User: The target is RNA pyrophosphohydrolase from Candidatus Dojkabacteria.

Target sequence: MKLITSISDSADDQLLDAVFRVSVRGIILNKNGDMALMHVKNQGYYKLPGGGLESEESLIEAISREILEETGCKIDEVFILGYVHEVRSRVKLIQTSYCFTGVVSGEIKKTNFTKAEQTDGFELLWVSPAKALELINNSKSNYQEIDFVIRRDTSIIAEAMNGLINSL

Starting minibinder: MVRKGKHKADDKNSSSPKVLFEDGSEFIYKSDGTAFIKSKSGEEKKVKRVLKAILKDNILYLVLELEDGEIIEIEYEL

In silico complex, binder last:
């Protein structure tokens, strides 16, 4: 699996009691070529669908579950895109995000957001990759970690678009 | 001494990302957020806390305290 990018908020990071997190994220397309994007409405920003692994899940089980929860759609096949590594000293977090591409299939069902996601006002959008980049880059949020979300998710979209060009 | 290794990016059917060190030991972090140092003989020591983390040029340097009080330094390529 390829390293897409690494992101840190300090050159001299001292992370007493930092925790490790493993996450999955997806560039998930519909039949129209639009990608899924999560609007975190009550925090004023946008992110790719995805989240942390649950106990005993494989990476593919996790991305399939997250996509079903956040889009209401199943995906037939996912492809490995790469991973992003983050050191977030402000929240004492060392995170690896494993990234996938895929196309939704079957019937669209209702999303199943967690209580935290409902509180944050998560809503699903289907937008072009160019619009997704615009929305992410122009997020106006006081969310403490917004700089990581922007850098992470724009890097993942760029890697996916470069991979599509090379596969033509 | 600093244990040196590489992040072994797992395939999509794996659930436990790991770092393989030159000495045959491993650093493993699990889906529940716990982390372990595993010797080449298979003995595991749980990480109690991270004392230091520095990321430079896609190399992560960590100072870890293990639950038995041992402090280790690890360094790995992402």
């Amino acid at each position: 699996m390829k390293l897409i990018t690494s992101i840190s908020d300090s050159a001299d990071d001292q992370l007493l009691d930092a925790v490790f997190r493993v996450s999955v994220r997806g560039i998930i397309l519909n039949k129209n070529g639009d990608m899924a994007l999560m609007h975190v409405k009550n925090q004023g920003y946008y992110k790719l669908p995805g989240g942390g692994l649950e106990s005993e899940e494989s990476l593919i089980e996790a991305i399939s579950r997250e996509i079903l929860e956040e889009t209401g759609c199943k995906i037939d096949e996912v492809f490995i895109l790469g991973y992003v590594h983050e050191v977030r000293s402000r929240v004492k977090l060392i995170q690896t995000s494993y990234c996938f591409t895929g196309v939704v299939s079957g019937e669209i069902k209702k999303t199943n957001f967690t209580k935290a996601e409902q509180t944050d006002g998560f809503e699903l959008l289907w937008v072009s990759p160019a619009k997704a980049l615009e929305l992410i880059n122009n997020s106006k949020s006081n969310y403490q970690e917004i700089d990581f979300v922007i850098r992470r998710d724009t890097s993942i979209i760029a890697e996916a678009m470069n991979g599509l060009i090379n596969s033509l | 001494m600093v244990r040196k290794g590489k992040h072994k990016a797992d395939d999509k059917n794996s659930s436990s990302p790991k770092v393989l060190f030159e000495d045959g030991s491993e650093f493993i972090y699990k889906s529940d957020g716990t982390a372990f140092i595993k010797s080449k003989s298979g003995e595991e020591k749980k990480v109690k806390r991270v004392l230091k983390a520095i990321l430079k040029d896609n190399i992560l340097y960590l100072v870890l305290e293990l639950e038995d009080g041992e402090i280790i330094e690890i360094e790995y390529e992402l």

Every structure and effect on binding described here comes from computation, not from experiment.

What does K52L/A53I/I54R do to the binder in the first trial?

Expert: The modelled interface deteriorates. These strand positions all gain contacts: L52 with target D13 and Q14, R54 with target D12, and I53 with target L16, V87 and I94 in place of L15. However, binder L55 loses target S6 and S8, so the added bulk may displace a neighbour. The starting design remains the parent sequence.

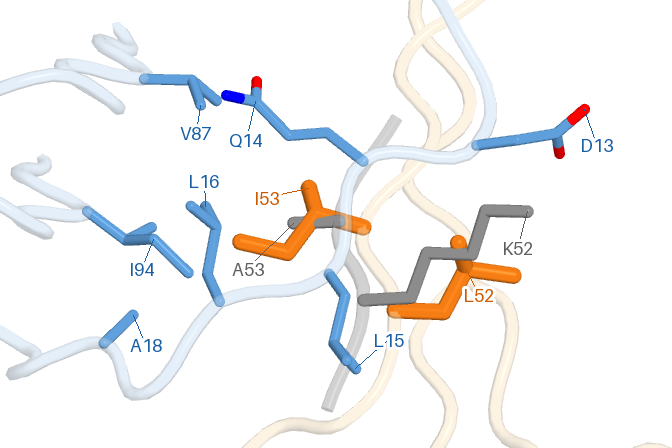
A53I and K52L near target D13, Q14, L16, V87 and I94, with old side chains gray, new ones orange and target residues blue. In every panel, a dashed line is a polar contact in that particular model; the text follows the consensus of the predictions, so the two can differ.

User: What about D10A/S14V/K52M?

Expert: The predicted effect is negative. Binder loop positions 12 and 14 lose their backbone hydrogen bonds with target L59, and binder H7 lets go of target Y98. A10 and M52 only graze the target, so a disturbed loop is a plausible cause.

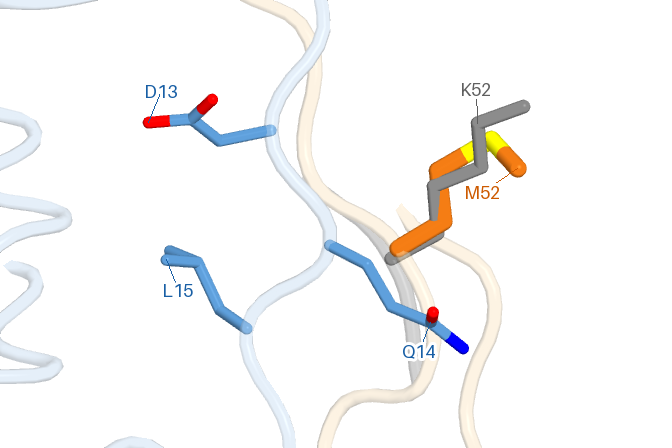
K52M beside target D13, Q14 and L15.

User: And N13S/L78H?

Expert: This pair is expected to hurt greatly. In the parent sequence, loop residue N13 hardly meets the target, while terminal L78 rests against target L3 and H85. The variant cannot be placed reliably, so its contacts are unknown.

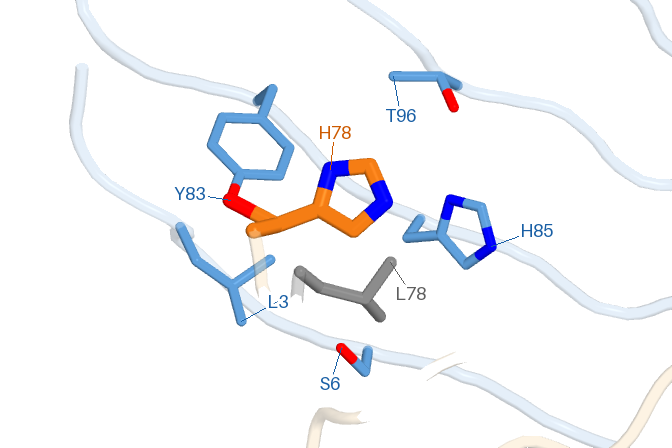
L78H with target L3, Y83 and H85.

User: How does D10N/R49I/L55E fare?

Expert: The modelled interface is essentially unchanged, and the parent sequence stays. N10 remains peripheral, I49 trades a salt bridge with target D17 for packing, and E55 keeps target S6 but loses S8 and V87. New contacts, including a hydrogen bond from the binder's A53 backbone to target S10, may compensate.

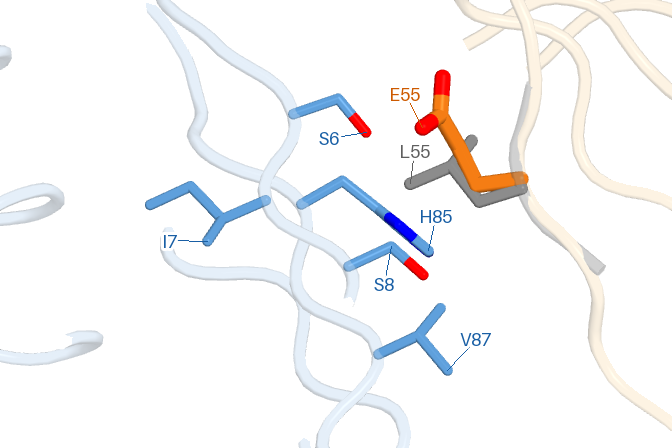
L55E near target S6, S8 and V87.

User: What happens with N58S/L62Q?

Expert: The predicted effect is strongly negative. Binder loop residue N58 normally hydrogen-bonds to target S6, and strand residue L62 lies against target F20. No dependable pose emerges for the variant, but shortening the first or making the second polar could be responsible.

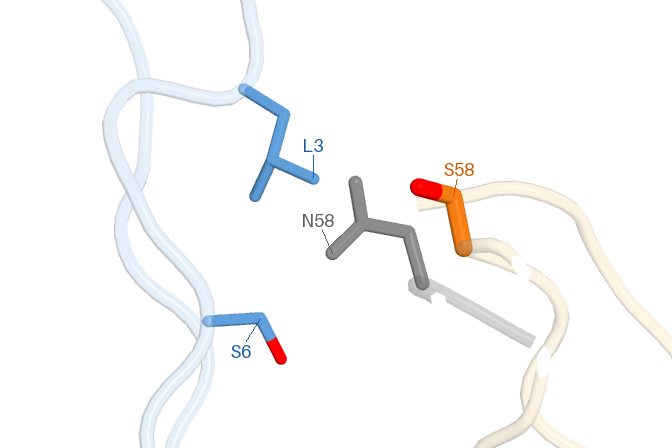
N58S beside target L3 and S6.

User: And A9S/K12E/P17A?

Expert: The modelled interface improves greatly, and this becomes the parent sequence. In the binder loop, S9 gains a hydrogen bond to the backbone of target M1. E12 keeps the backbone bonds with target L59 and I60 but loses lysine's other contacts. On the following strand, A17 touches target V22 and Y98 less than proline does, while binder S31 gains hydrogen bonds to the backbones of target V22 and L53. The binder may be settling into a better fit, though no single substitution can be credited.

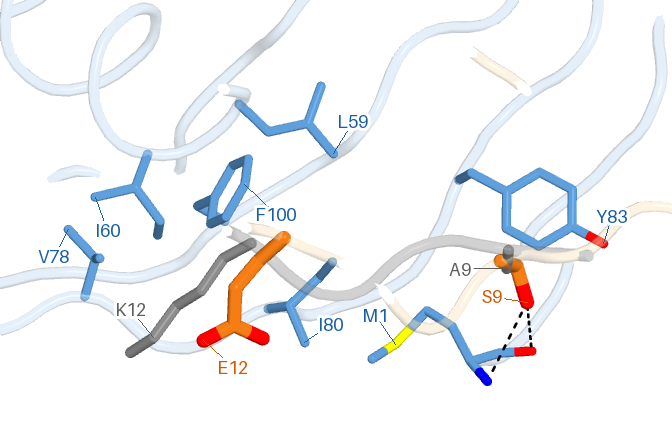
K12E and A9S with target M1, L59, I60 and I80.

User: What does D11E/L55Y do?

Expert: It is expected to hurt considerably. Loop position 11 still only brushes target L59. Y55 keeps leucine's packing and adds a hydrogen bond to target S6, but binder V50 and N58 lose packing with target A18 and L3, respectively. The larger ring may shift its surroundings.

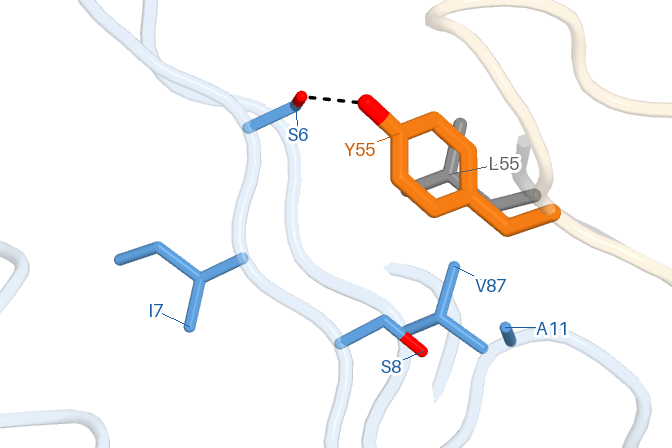
L55Y near target S6, S8 and V87.

User: What about F36L/L60M?

Expert: The predicted effect is strongly positive, and both strand substitutions join the parent sequence. Where L60 only skims target H85, V87 and I94, M60 fits against all three, plausibly because methionine is longer and more flexible. Position 36 has no lasting target contact before or after, though an indirect contribution remains possible.

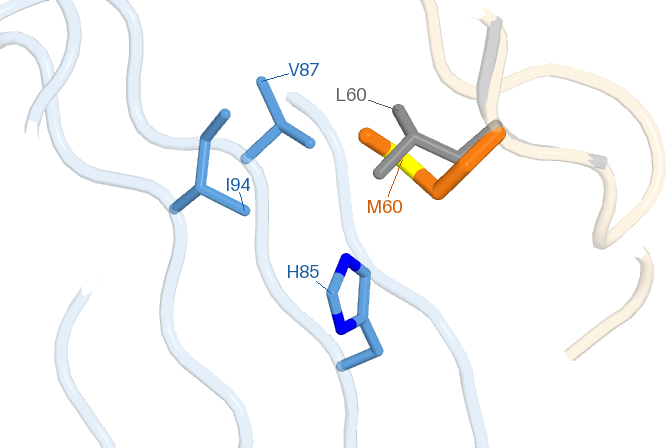
L60M with target H85, V87 and I94.

User: How does E12Q/F27W/K56F compare?

Expert: The modelled interface deteriorates. Q12 keeps its backbone bonds but loses target I80, which E12 reaches in the current parent sequence. On the strands, W27 meets target F20 as phenylalanine does, and F56 finds no stable partner. Binder A17 and M60 also lose target Y98 and I94, respectively, so several small losses may add up.

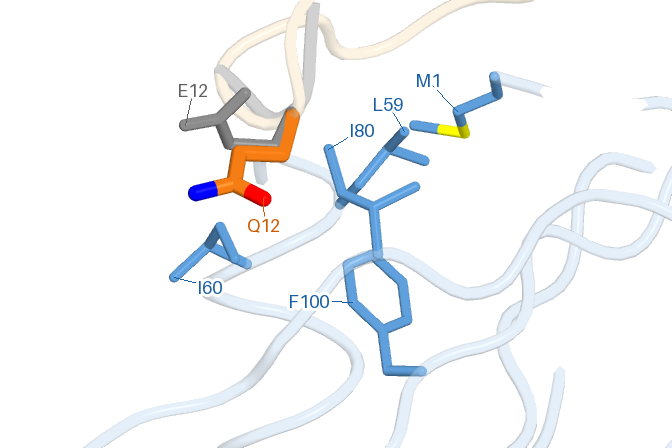
E12Q near target L59, I60 and I80.

User: And S9V/Y29F/L51I?

Expert: These are expected to hurt badly. Strand residue F29 still touches target F20 and V22 but lacks the hydroxyl that bonds to target T96, and binder S31 loses target V22. Position 9 moves from target Y98, its current partner, to M1, while I51 stays marginal. The missing hydroxyl is a likely contributor.

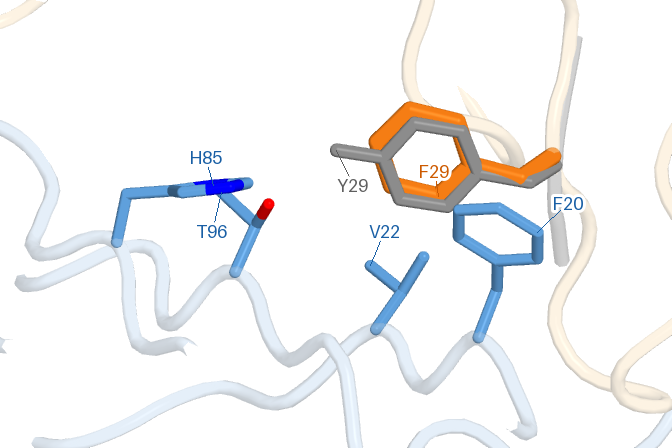
Y29F with target F20, V22 and T96.

User: What comes of Y29T/S31I?

Expert: The modelled interface deteriorates sharply. The shorter T29 keeps target F20 but loses V22 and T96. Loop residue I31 lies along target L53, E54 and S55, but its side chain cannot make serine's hydrogen bonds to the target backbone. Either loss could matter.

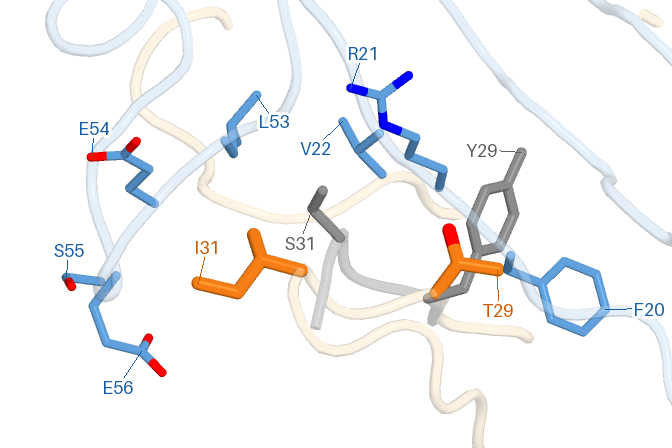
S31I and Y29T near target F20, V22, L53, E54 and S55.

User: What about Y29F/S31D/V50T?

Expert: The predicted effect is strongly negative. F29 again loses target T96, and D31 bonds to the backbone of target E56 instead of V22 and L53. Strand residue T50 keeps valine's contacts and adds hydrogen bonds to the backbones of target L15, D17 and A18, which apparently do not make up for the losses.

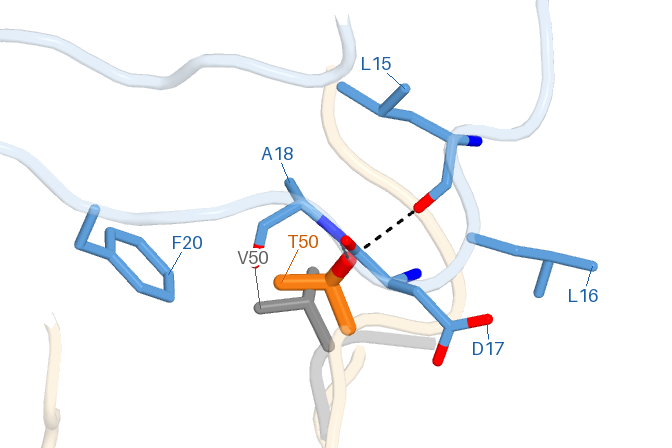
V50T beside target L15, D17, A18 and F20.

User: And A53L/L55P/L62D?

Expert: This set is expected to hurt severely, and it yields no trustworthy pose. Proline may disrupt the strand where binder L55 meets target S6, S8 and V87, while D62 would put a charge beside target F20. Enlarging the lightly engaged A53 could add crowding.

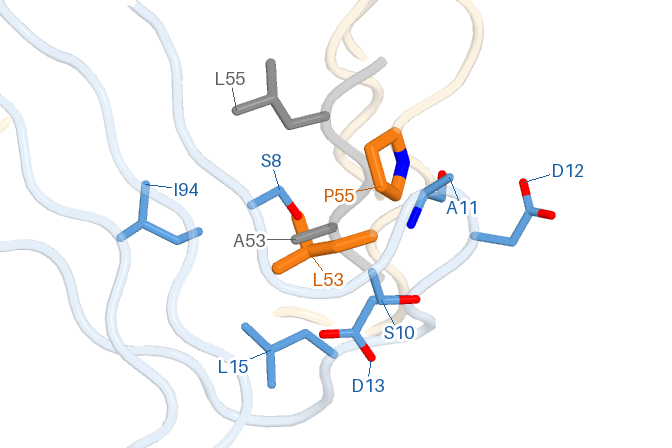
L55P and A53L, laid onto the parent sequence's pose, near target S8, D13, L15 and I94.

User: How does H7W/E12I/R49M fare?

Expert: The modelled interface deteriorates. Strand residue W7 spreads over target Y83, H85 and T96 but gives up histidine's hydrogen bond to target Y98. I12 keeps its backbone bonds and swaps target I80 for F100, and M49 touches target D17 without a salt bridge. The new packing seems not to repay the lost contacts.

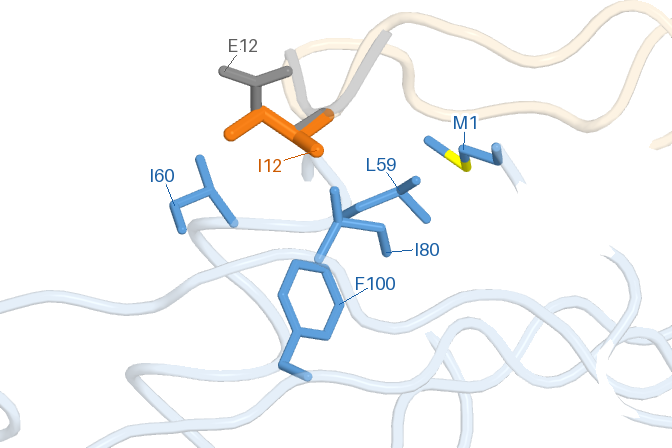
E12I with target L59, I60, I80 and F100.

User: What does S9V/L51I/A53G do?

Expert: The predicted effect is neutral, so the parent sequence stays. V9 keeps target Y98 and adds M1, while positions 51 and 53 remain in light contact. Since S9V/L51I is tolerated here, Y29F looks more likely to explain the earlier trial containing that pair.

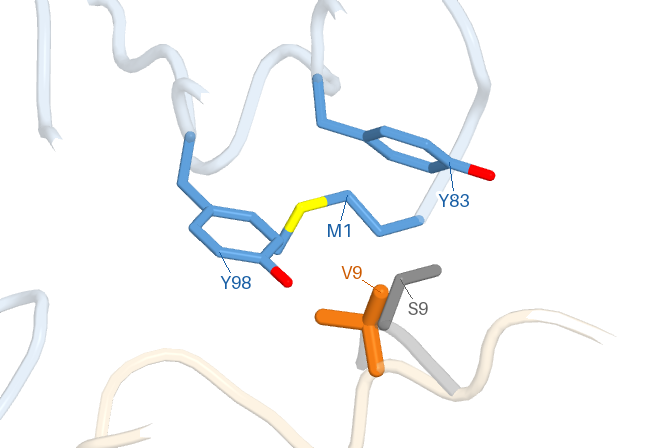
S9V near target M1, Y83 and Y98.

User: And H7M/A17S/K30M?

Expert: The modelled interface stays about the same, and these substitutions are not kept. M7 holds target Y83 but loses Y98, while S17 replaces packing against that tyrosine with a hydrogen bond, perhaps compensating. Strand position 30 still only grazes target F20 and V22.

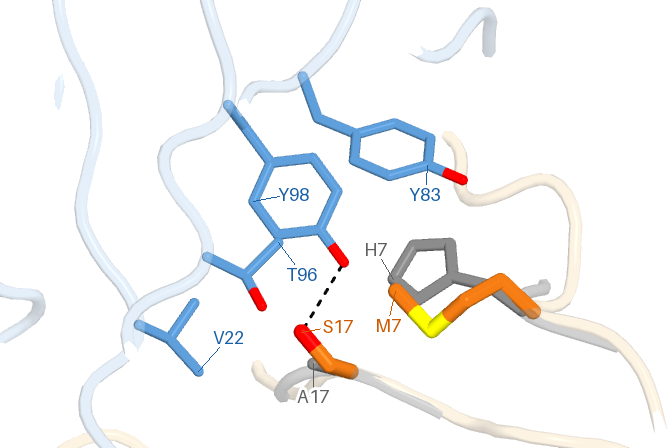
H7M and A17S with target V22, Y83 and Y98.

User: Which design is best overall, and what does this target want from a binder?

Expert: The best carries A9S/K12E/P17A/F36L/L60M, and its confidently modelled interface is greatly improved over the start.

Final sequence: MVRKGKHKSDDENSSSAKVLFEDGSEFIYKSDGTALIKSKSGEEKKVKRVLKAILKDNIMYLVLELEDGEIIEIEYEL

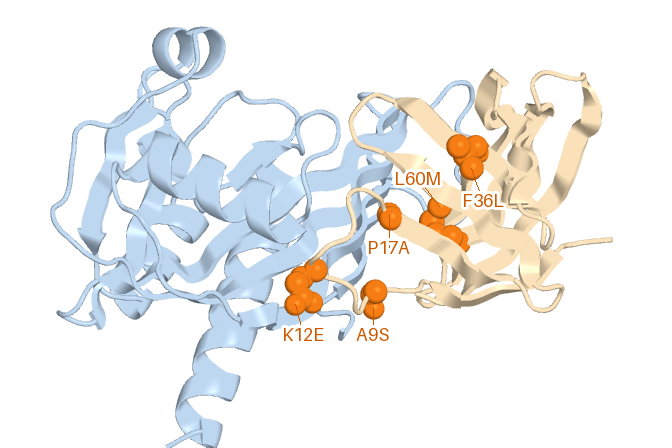
The final complex, with the target pale blue, the binder pale orange and side chains that differ from the start as orange spheres.

The predictions favor hydrophobic cover for target F20, supplied by binder F27, Y29, A35, V50 and L62, and a flexible nonpolar side chain such as M60 against target H85, V87 and I94. They also favor hydroxyls on binder Y29 and S31, which bond to target T96 and to the backbones of target V22 and L53, respectively. Backbone bonds hold binder positions 12 and 14 against the target's L59 and I60 region, and binder V50 against target D17. Binder H7, L55, N58 and L78 complete the main contacts, although positions 7 and 55 tolerate some change.

Because every trial combines substitutions, these preferences are inferences. The predictions argue against removing the hydroxyls at binder positions 29 and 31, placing polar residues at 62 or 78, adding bulk at 53, or putting tyrosine or proline at 55. They favor added contacts that leave the main existing ones intact.